# Fitting a helical minibinder to an SRPBCC family protein

How do you cover a greasy helix while satisfying the polar groups around it? That was the problem posed by this site on an SRPBCC family protein from Bacillaceae, where aromatic and aliphatic side chains lay beside positive charges and exposed loop backbone.

The target: MTITNYSLVISAPIEAVFEVVDSDKHIKKWMDGFIENTYDENFNRENPVGHKFKQKLKEGGKIQEYEGEIISYVPPKELGVRLKHSTFTVEAIYRFHSEGTNLTRLDYECRLEMHSIVSKMMGFLFSWFTKRILVKQMSSLKKYAEERFDGLL

The starting minibinder, 77 residues long: NLKAKIIKIMKKLMKLMKELNNIEDAAEKTDDEEVRREAERKIEKIMEKMMGLMMELAELFEELEEEEEEERRRRHQ

The predicted pose of the binder on its target:
């Protein structure tokens, strides 16, 4: 298992930044390749920890399917998901800190677990690539959150 | 010939990593916004290619592991 951390400052209030991560309509705007999340009727949006969903992304030219699970939910301070793919599992944990009226620090933690033993031995390569992907995605999130907030003013 | 496929993909990934570094280094040395934007577009295309190769590599590693497990079972029978 490989853990990658990345922190950034977003010029928007904590509730607005949290909503951008917590809402599929917003995720679709900043997460490259996002297609959809599918929830069953029993998904509890008020207390979602332990509840599962399916996520579809277009990655590397193919539609990839993930089994998602909410692993933490403390609005507006924390949202964590586990995404299982056939070859790896990712835990993405977003922690938000208000640092002023319109200033939020986001501490992002990505935990990557490759399923095969051979893939684990090549973990540095997969970790390096994961770091580059998450930096780009977090930049896209920041840009969208700030632009959306500016449009609300 | 899973091992040959793996080596071929690893070589492609190494070339793409080197190309990325070269593009980033050149972009850091300029103030020209159009040159920086073109560099970003090239990086995005390279990253998409690398994503596909990395996912293919992960699948090949699982196949290799399955072949090695089958061989191990044969030896213990």
């Amino acid at each position: 298992m490989t853990i990658t951390n990345y922190s950034l400052v977003i010029s928007a209030p904590i509730e607005a930044v949290f909503e951008v991560v917590d809402s599929d309509k917003h995720i679709k705007k900043w997460m490259d390749g996002f297609i959809e999340n599918t929830y069953d009727e029993n998904f509890n949006r008020e207390n979602p920890v332990g509840h599962k969903f399916k996520q579809k992304l277009k990655e590397g030219g193919k539609i990839q399917e993930y089994e998602g699970e909410i692993i933490s939910y403390v609005p507006p301070k924390e949202l964590g998901v586990r995404l299982k793919h056939s070859t790896f599992t990712v835990e993405a944990i977003y922690r938000f800190h208000s640092e002023g009226t319109n200033l939020t620090r986001l501490d992002y933690e990505c935990r990557l677990e490759m399923h095969s033993i051979v893939s684990k031995m090549m973990g540095f390569l997969f970790s390096w690539f994961t770091k580059r992907i998450l930096v780009k995605q977090m930049s896209s999130l920041k840009k969208y959150a700030e632009e959306r907030f500016d449009g609300l003013l | 010939n899973l091992k040959a496929k793996i080596i071929k993909i690893m070589k492609k990934l190494m070339k793409l990593m080197k190309e990325l570094n070269n593009i980033e280094d050149a972009a850091e040395k300029t103030d020209d916004e159009e040159v920086r934007r073109e560099a970003e577009r090239k990086i995005e295309k390279i990253m998409e290619k690398m994503m596909g190769l990395m996912m293919e590599l992960a699948e090949l590693f699982e196949e290799l592991e399955e072949e090695e497990e089958e061989e191990r079972r044969r030896r213990h029978q």

Every structure and binding effect you will meet here was predicted by computer, and none was measured. A script chose the substitutions, making each mutant from the best design so far, which I will call the template. Substituted positions always belong to the binder.

## M to F at positions 17 and 50

Both methionines touched target W128, and M50 also met target F129. In silico, the pair of substitutions lowered affinity. Both rings found additional hydrophobic neighbours, but binder E44 lost its salt bridge to target K136. Perhaps the rigid rings shifted how the helices sat.

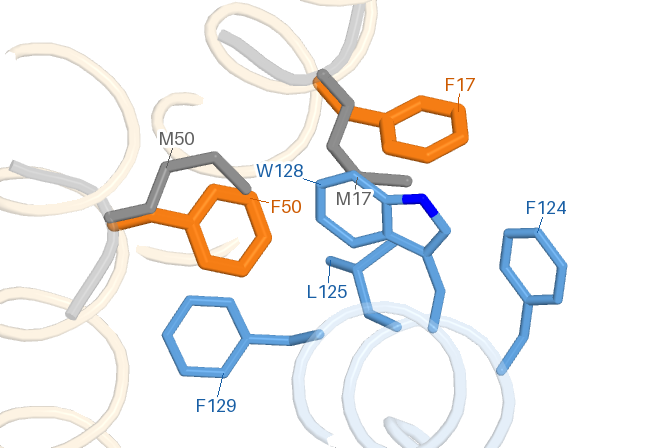
M to F at positions 17 and 50, with old side chains gray, new ones orange, and target F124, L125, W128 and F129 blue. Throughout, dashed lines are the polar contacts of just the one model drawn; the discussion ignores those that don't recur across predictions.

## M to V at position 50, L to H at 57

M50 lay against target W128 and F129, while L57 grazed target L125 and F126. The modelled complex appeared far less stable than the template's. No reliable pose emerged, so I can only suggest that a shorter side chain and a more polar one together suited this greasy surface poorly.

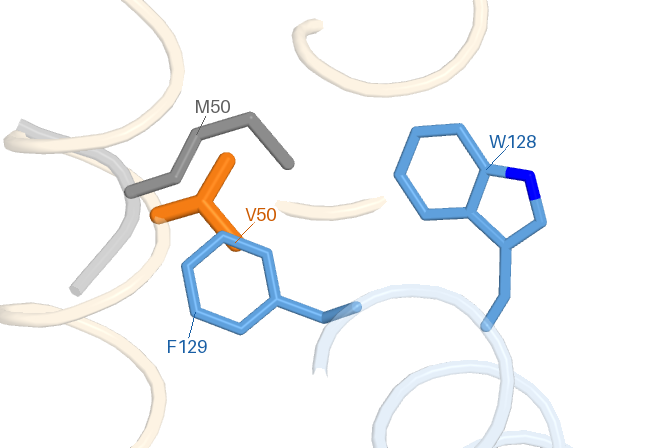
M to V at position 50, with target W128 and F129.

## M to Y at position 51, F to G at 61, E to G at 65

M51 touched target E59, G60, F129 and I133; F61 covered target V118, S119, M122 and F126; and E65 hydrogen-bonded to the backbone of target I117. The combination seemed to hurt predicted binding. The tyrosine added a hydrogen bond to target E59, but the glycines gave up nearly all contact. Either truncation might have been responsible, as might the tyrosine's bulk.

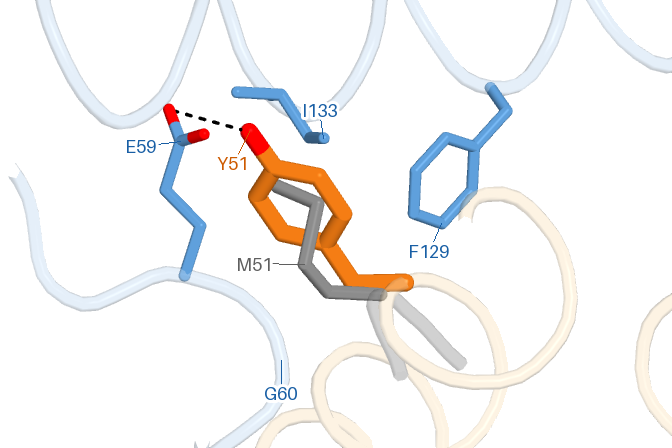
M to Y at position 51, with target E59, G60, F129 and I133.

## F to G at position 61

This mutant removed only the ring covering target V118, S119, M122 and F126. According to the prediction, it bound about as well as the template. Binder I6 picked up target V118, possibly compensating. The ring looked dispensable, which pointed to position 51 or 65 in the previous mutant.

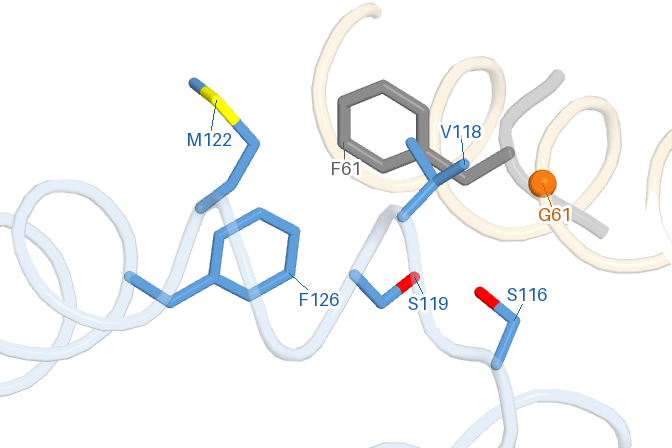
F to G at position 61, with target V118, S119, M122 and F126.

## L to G at position 20, E to I at 65

L20 rested on target R132, and E65 on target S116 and I117. Computed affinity fell. The glycine made no lasting contact, and the isoleucine kept target S116 but lost the backbone hydrogen bond. That loss, or glycine loosening the first helix, could have explained the drop.

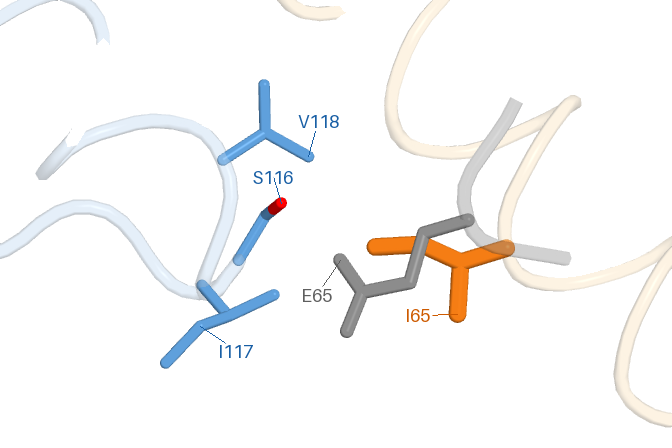
E to I at position 65, with target S116, I117 and V118.

## M to G at position 54

M54 sat among target L125, F126 and F129. With glycine there, the predicted complex appeared far less stable than the template's, and the binder could not be placed reliably. Removing the side chain probably hollowed out the hydrophobic centre and may also have weakened the second helix.

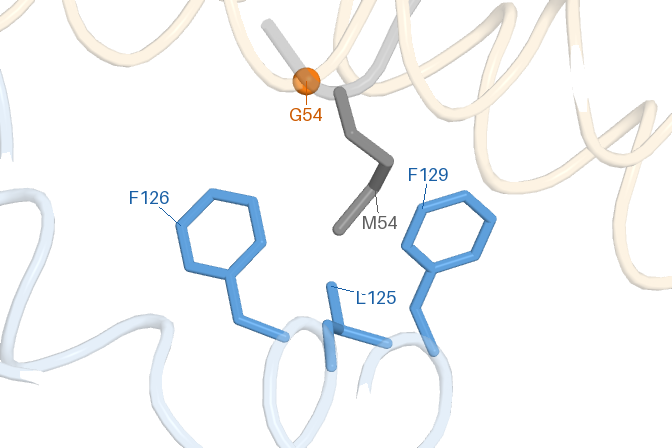
M to G at position 54, with target L125, F126 and F129.

## M to K at position 17, E to D at 24

M17 leaned on target W128, and E24 formed a salt bridge with target R132. These substitutions seemed to help predicted binding, and the mutant became the template. Both contacts survived: lysine can lay its carbon chain along a ring, and aspartate retains the negative charge. Farther away, binder E65 gained a hydrogen bond to target S116. The contacts did not reveal which substitution mattered.

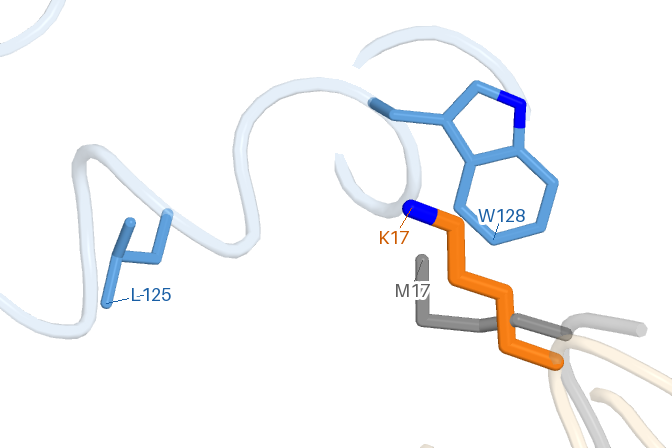
M to K at position 17, with target L125 and W128.

## D to K at position 24, E to D at 59 and 62

D24 paired with target R132, while binder E62 touched target T87 and binder E59 brushed it. This mutant was predicted to bind far worse than the template. The shortened acids kept similar contacts, but K24 placed a positive charge beside the arginine. Repulsion was the likeliest cause, although it was not tested alone.

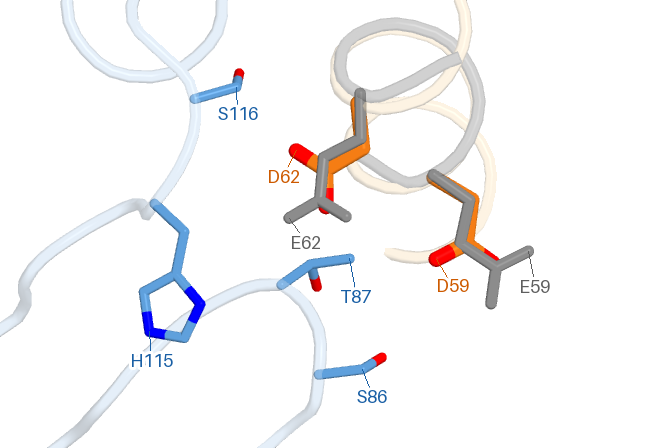
E to D at positions 59 and 62, with target S86, T87, H115 and S116.

## E to Q at position 48, M to I at 51

Both residues touched target G60, and M51 also reached target E59, F129 and I133. In silico, affinity was essentially unaltered, so the template stayed. Isoleucine kept the same partners, and glutamine hydrogen-bonded to the backbone of target G60. Apparently each preserved enough of the original chemistry.

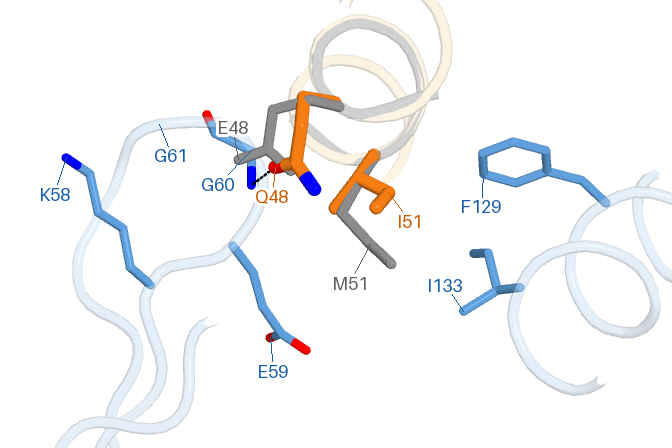
E to Q at position 48 and M to I at 51, with target E59, G60, F129 and I133.

## M to F at position 54

In this template, M54 contacted target F126 and F129. Carrying phenylalanine, the modelled complex appeared about as stable as before, and the substitution was not kept. The ring additionally reached target M122 and L125, suggesting that once this space was filled, extra contact bought little.

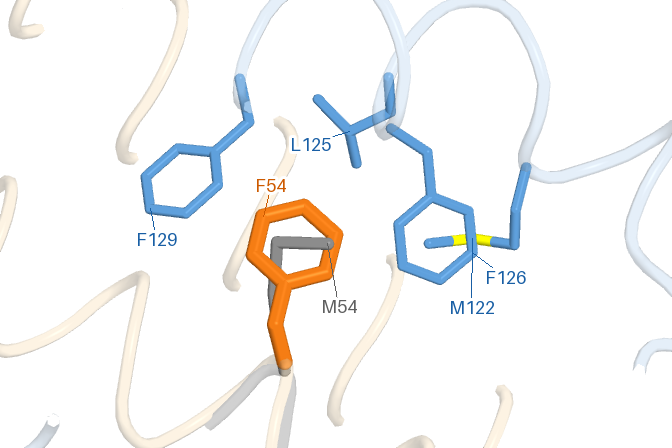
M to F at position 54, with target M122, L125, F126 and F129.

## E to I at position 65

E65 hydrogen-bonded to target S116 and to the backbone of target I117 and V118. Replacing it seemed to hurt predicted binding. Isoleucine merely skimmed the loop. Here the substitution stood alone, and I would infer that the loop's polar groups needed a partner that a hydrocarbon could not supply.

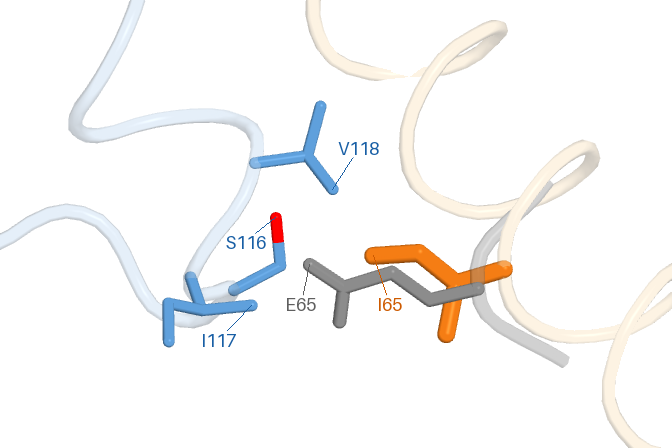
E to I at position 65, with target S116, I117 and V118.

## E to Y at position 48, E to R at 65

E48 rested on target G60, while E65 held the target loop from S116 to V118. According to the prediction, this mutant bound worse than the template. Tyrosine kept its neighbour, but arginine hardly reached target S116. Being a hydrogen-bond donor, it probably could not replace an acceptor, though the tyrosine may have contributed.

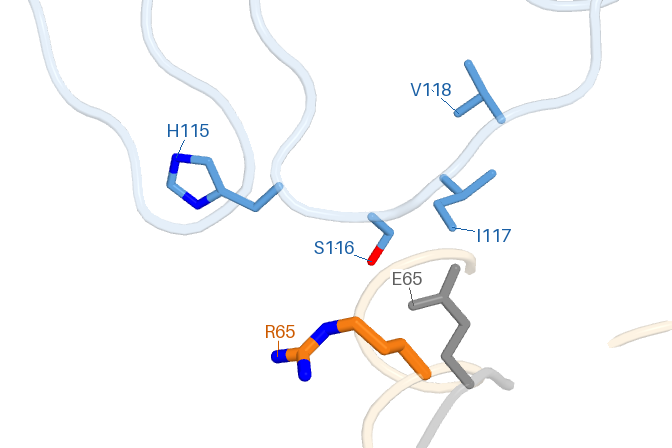
E to R at position 65, with target H115, S116, I117 and V118.

## M to F at position 55

M55 lay against target strand residues E59, Q64 and F88. In silico, phenylalanine raised affinity, and this mutant became the template. The ring kept those partners and added target H85, while binder M54 and A58 gained target M122. A broad aromatic face probably fitted this partly aromatic patch better than a flexible chain.

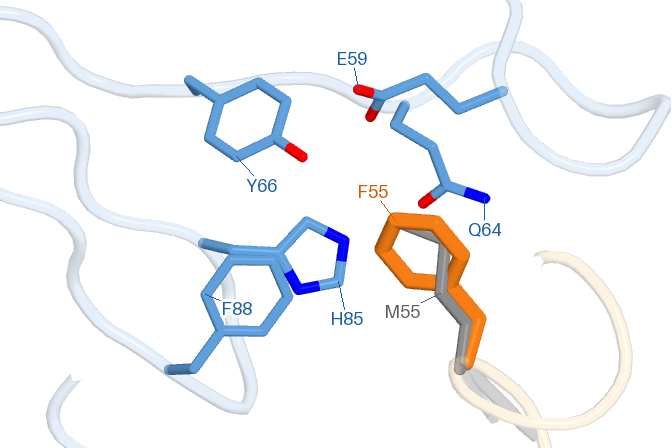
M to F at position 55, with target E59, Q64, H85 and F88.

## D to E at position 24, F to L at 55

D24 paired with target R132, and F55 touched target E59, Q64, H85 and F88. The computed complex appeared less stable than the template's. Glutamate maintained the salt bridge, whereas leucine lost target H85. That fitted a preference for a ring at 55, without excluding a cost from the longer acid.

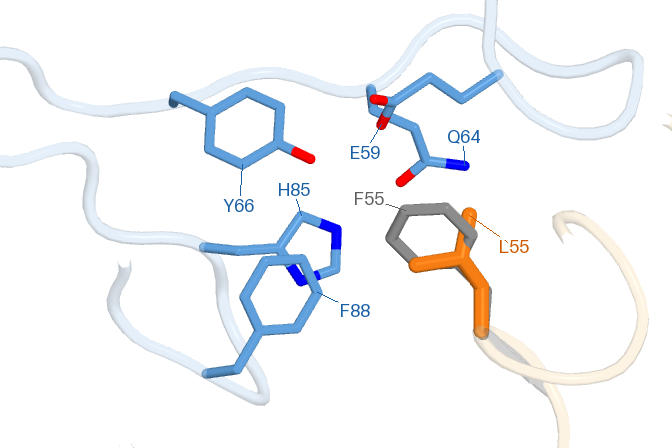
F to L at position 55, with target E59, Q64, H85 and F88.

## E to M at position 48, F to I at 61, E to L at 65

E48 hydrogen-bonded to the target backbone at G60 and G61, E65 bonded to target S116 and I117, and F61 covered target V118, S119 and M122. Together, the substitutions seemed to hurt predicted binding badly. All three retained some packing, but those hydrogen bonds vanished. Releasing both loops at once may explain the size of the loss.

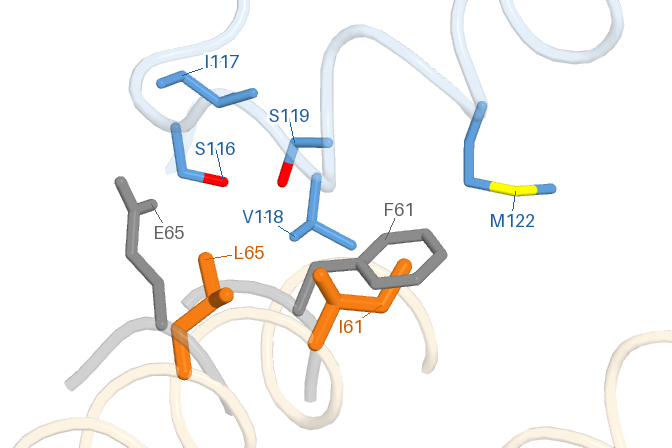
F to I at position 61 and E to L at 65, with target S116, I117, V118 and M122.

## L to V at position 20, I to A at 43, E to D at 59

L20 contacted target R132, I43 grazed it, and binder E59 brushed target T87. The mutant was predicted to bind better than the template and replaced it. V20 now met target W128, the other two stayed marginal, and binder M10 gained target M121 and M122. Smaller side chains perhaps let the first helix settle differently, but no single substitution could take the credit.

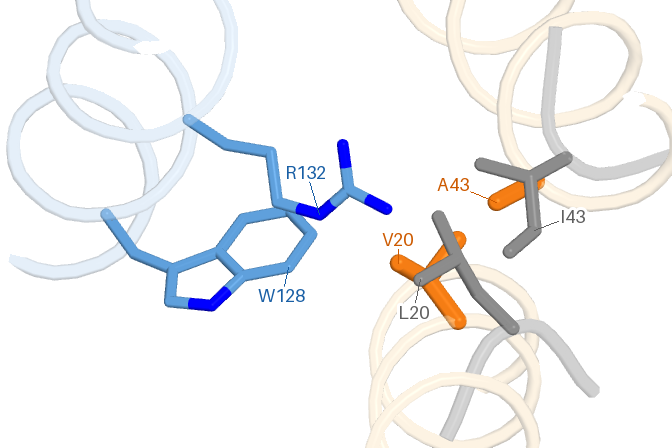
L to V at position 20 and I to A at 43, with target W128 and R132.

## F to G at position 61, E to L at 62

F61 touched target V118 and M122, and E62 touched target T87. Computed affinity hardly moved, and the template stayed. Glycine surrendered most contact, while leucine added target H115 and S116. Since removing this ring had been neutral before, the added packing probably counted for little.

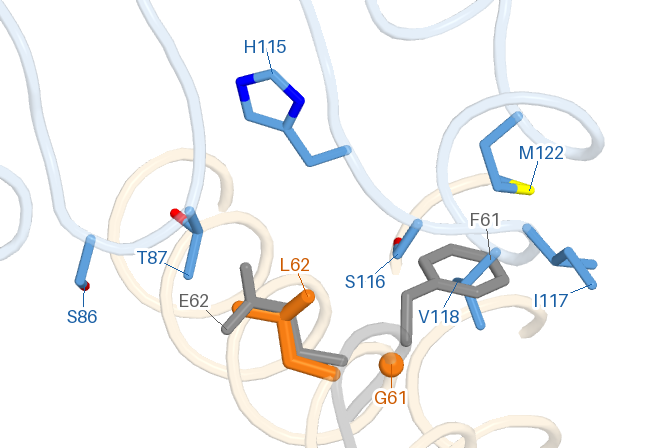
F to G at position 61 and E to L at 62, with target T87, H115, S116, V118 and M122.

## M to F at position 54, F to G at 61, E to L at 62

This mutant repeated that pair and also replaced M54, which touched target M122, L125, F126 and F129. The modelled complex appeared about as stable as the template's, so nothing was carried forward. F54 kept all but target M122, and L62 again reached target H115 and S116. Either large hydrophobic residue apparently sufficed at 54.

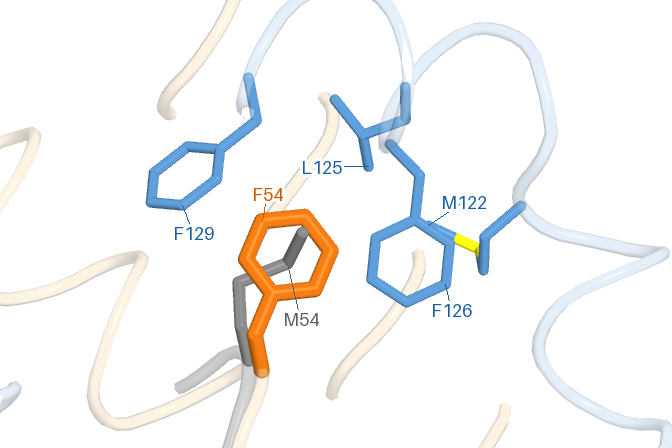
M to F at position 54, with target M122, L125, F126 and F129.

## K to I at position 17, F to Q at 55

K17 lay on target W128, and F55 on target E59, Q64, H85 and F88. These substitutions seemed to hurt predicted binding severely. Isoleucine still touched the tryptophan, but glutamine found no lasting partner. Vacating the strand patch was the likelier cause, though losing the lysine could also have mattered.

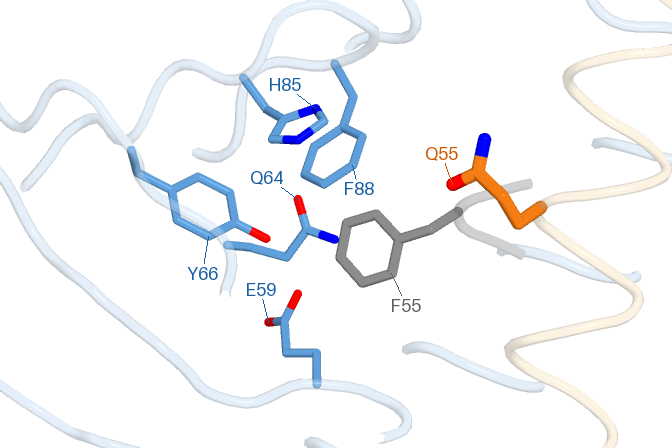
F to Q at position 55, with target E59, Q64, H85 and F88.

## What the predictions favored

The best design overall: NLKAKIIKIMKKLMKLKKEVNNIDDAAEKTDDEEVRREAERKAEKIMEKMMGLMFELADLFEELEEEEEEERRRRHQ

It carried M to K at position 17, L to V at 20, E to D at 24, I to A at 43, M to F at 55 and E to D at 59. Its interface was modelled confidently, and its predicted binding was far better than the starting design's.

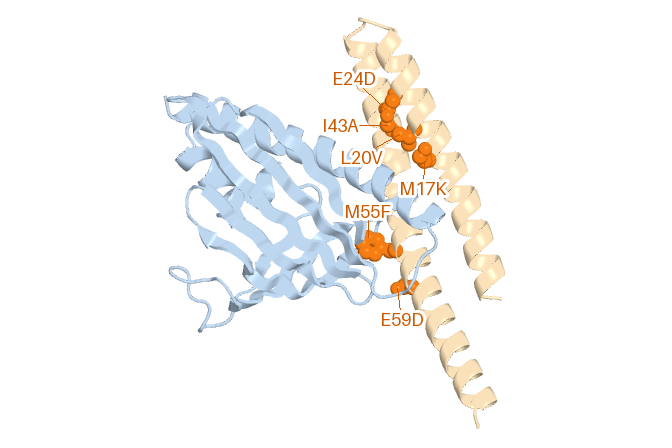
The final complex, with the target pale blue, the binder pale orange, and side chains that differ from the start as orange spheres.

So what did this target want? The predictions favored a filled hydrophobic centre, with binder methionines 47, 50, 51 and 54 around target F129. Position 54 needed bulk, from methionine or phenylalanine, and 51 accepted isoleucine. At 55, phenylalanine against target H85 and F88 did best. Along the first helix, K17 and V20 met target W128, though each arrived with other substitutions.

Around that centre, the predictions favored matched polar groups: an acid at 24 facing target R132, glutamate or glutamine at 48 beside target G60, and glutamate at 65 near target S116, although its hydrogen bonds were absent from the final model. Binder E44 paired with target K136 but was never varied, and the ring at 61 was dispensable. The things to avoid were glycine at 54 and loss of the acid at 65, and, judging from combined substitutions, a positive charge at 24, glutamine at 55, and valine or phenylalanine at 50.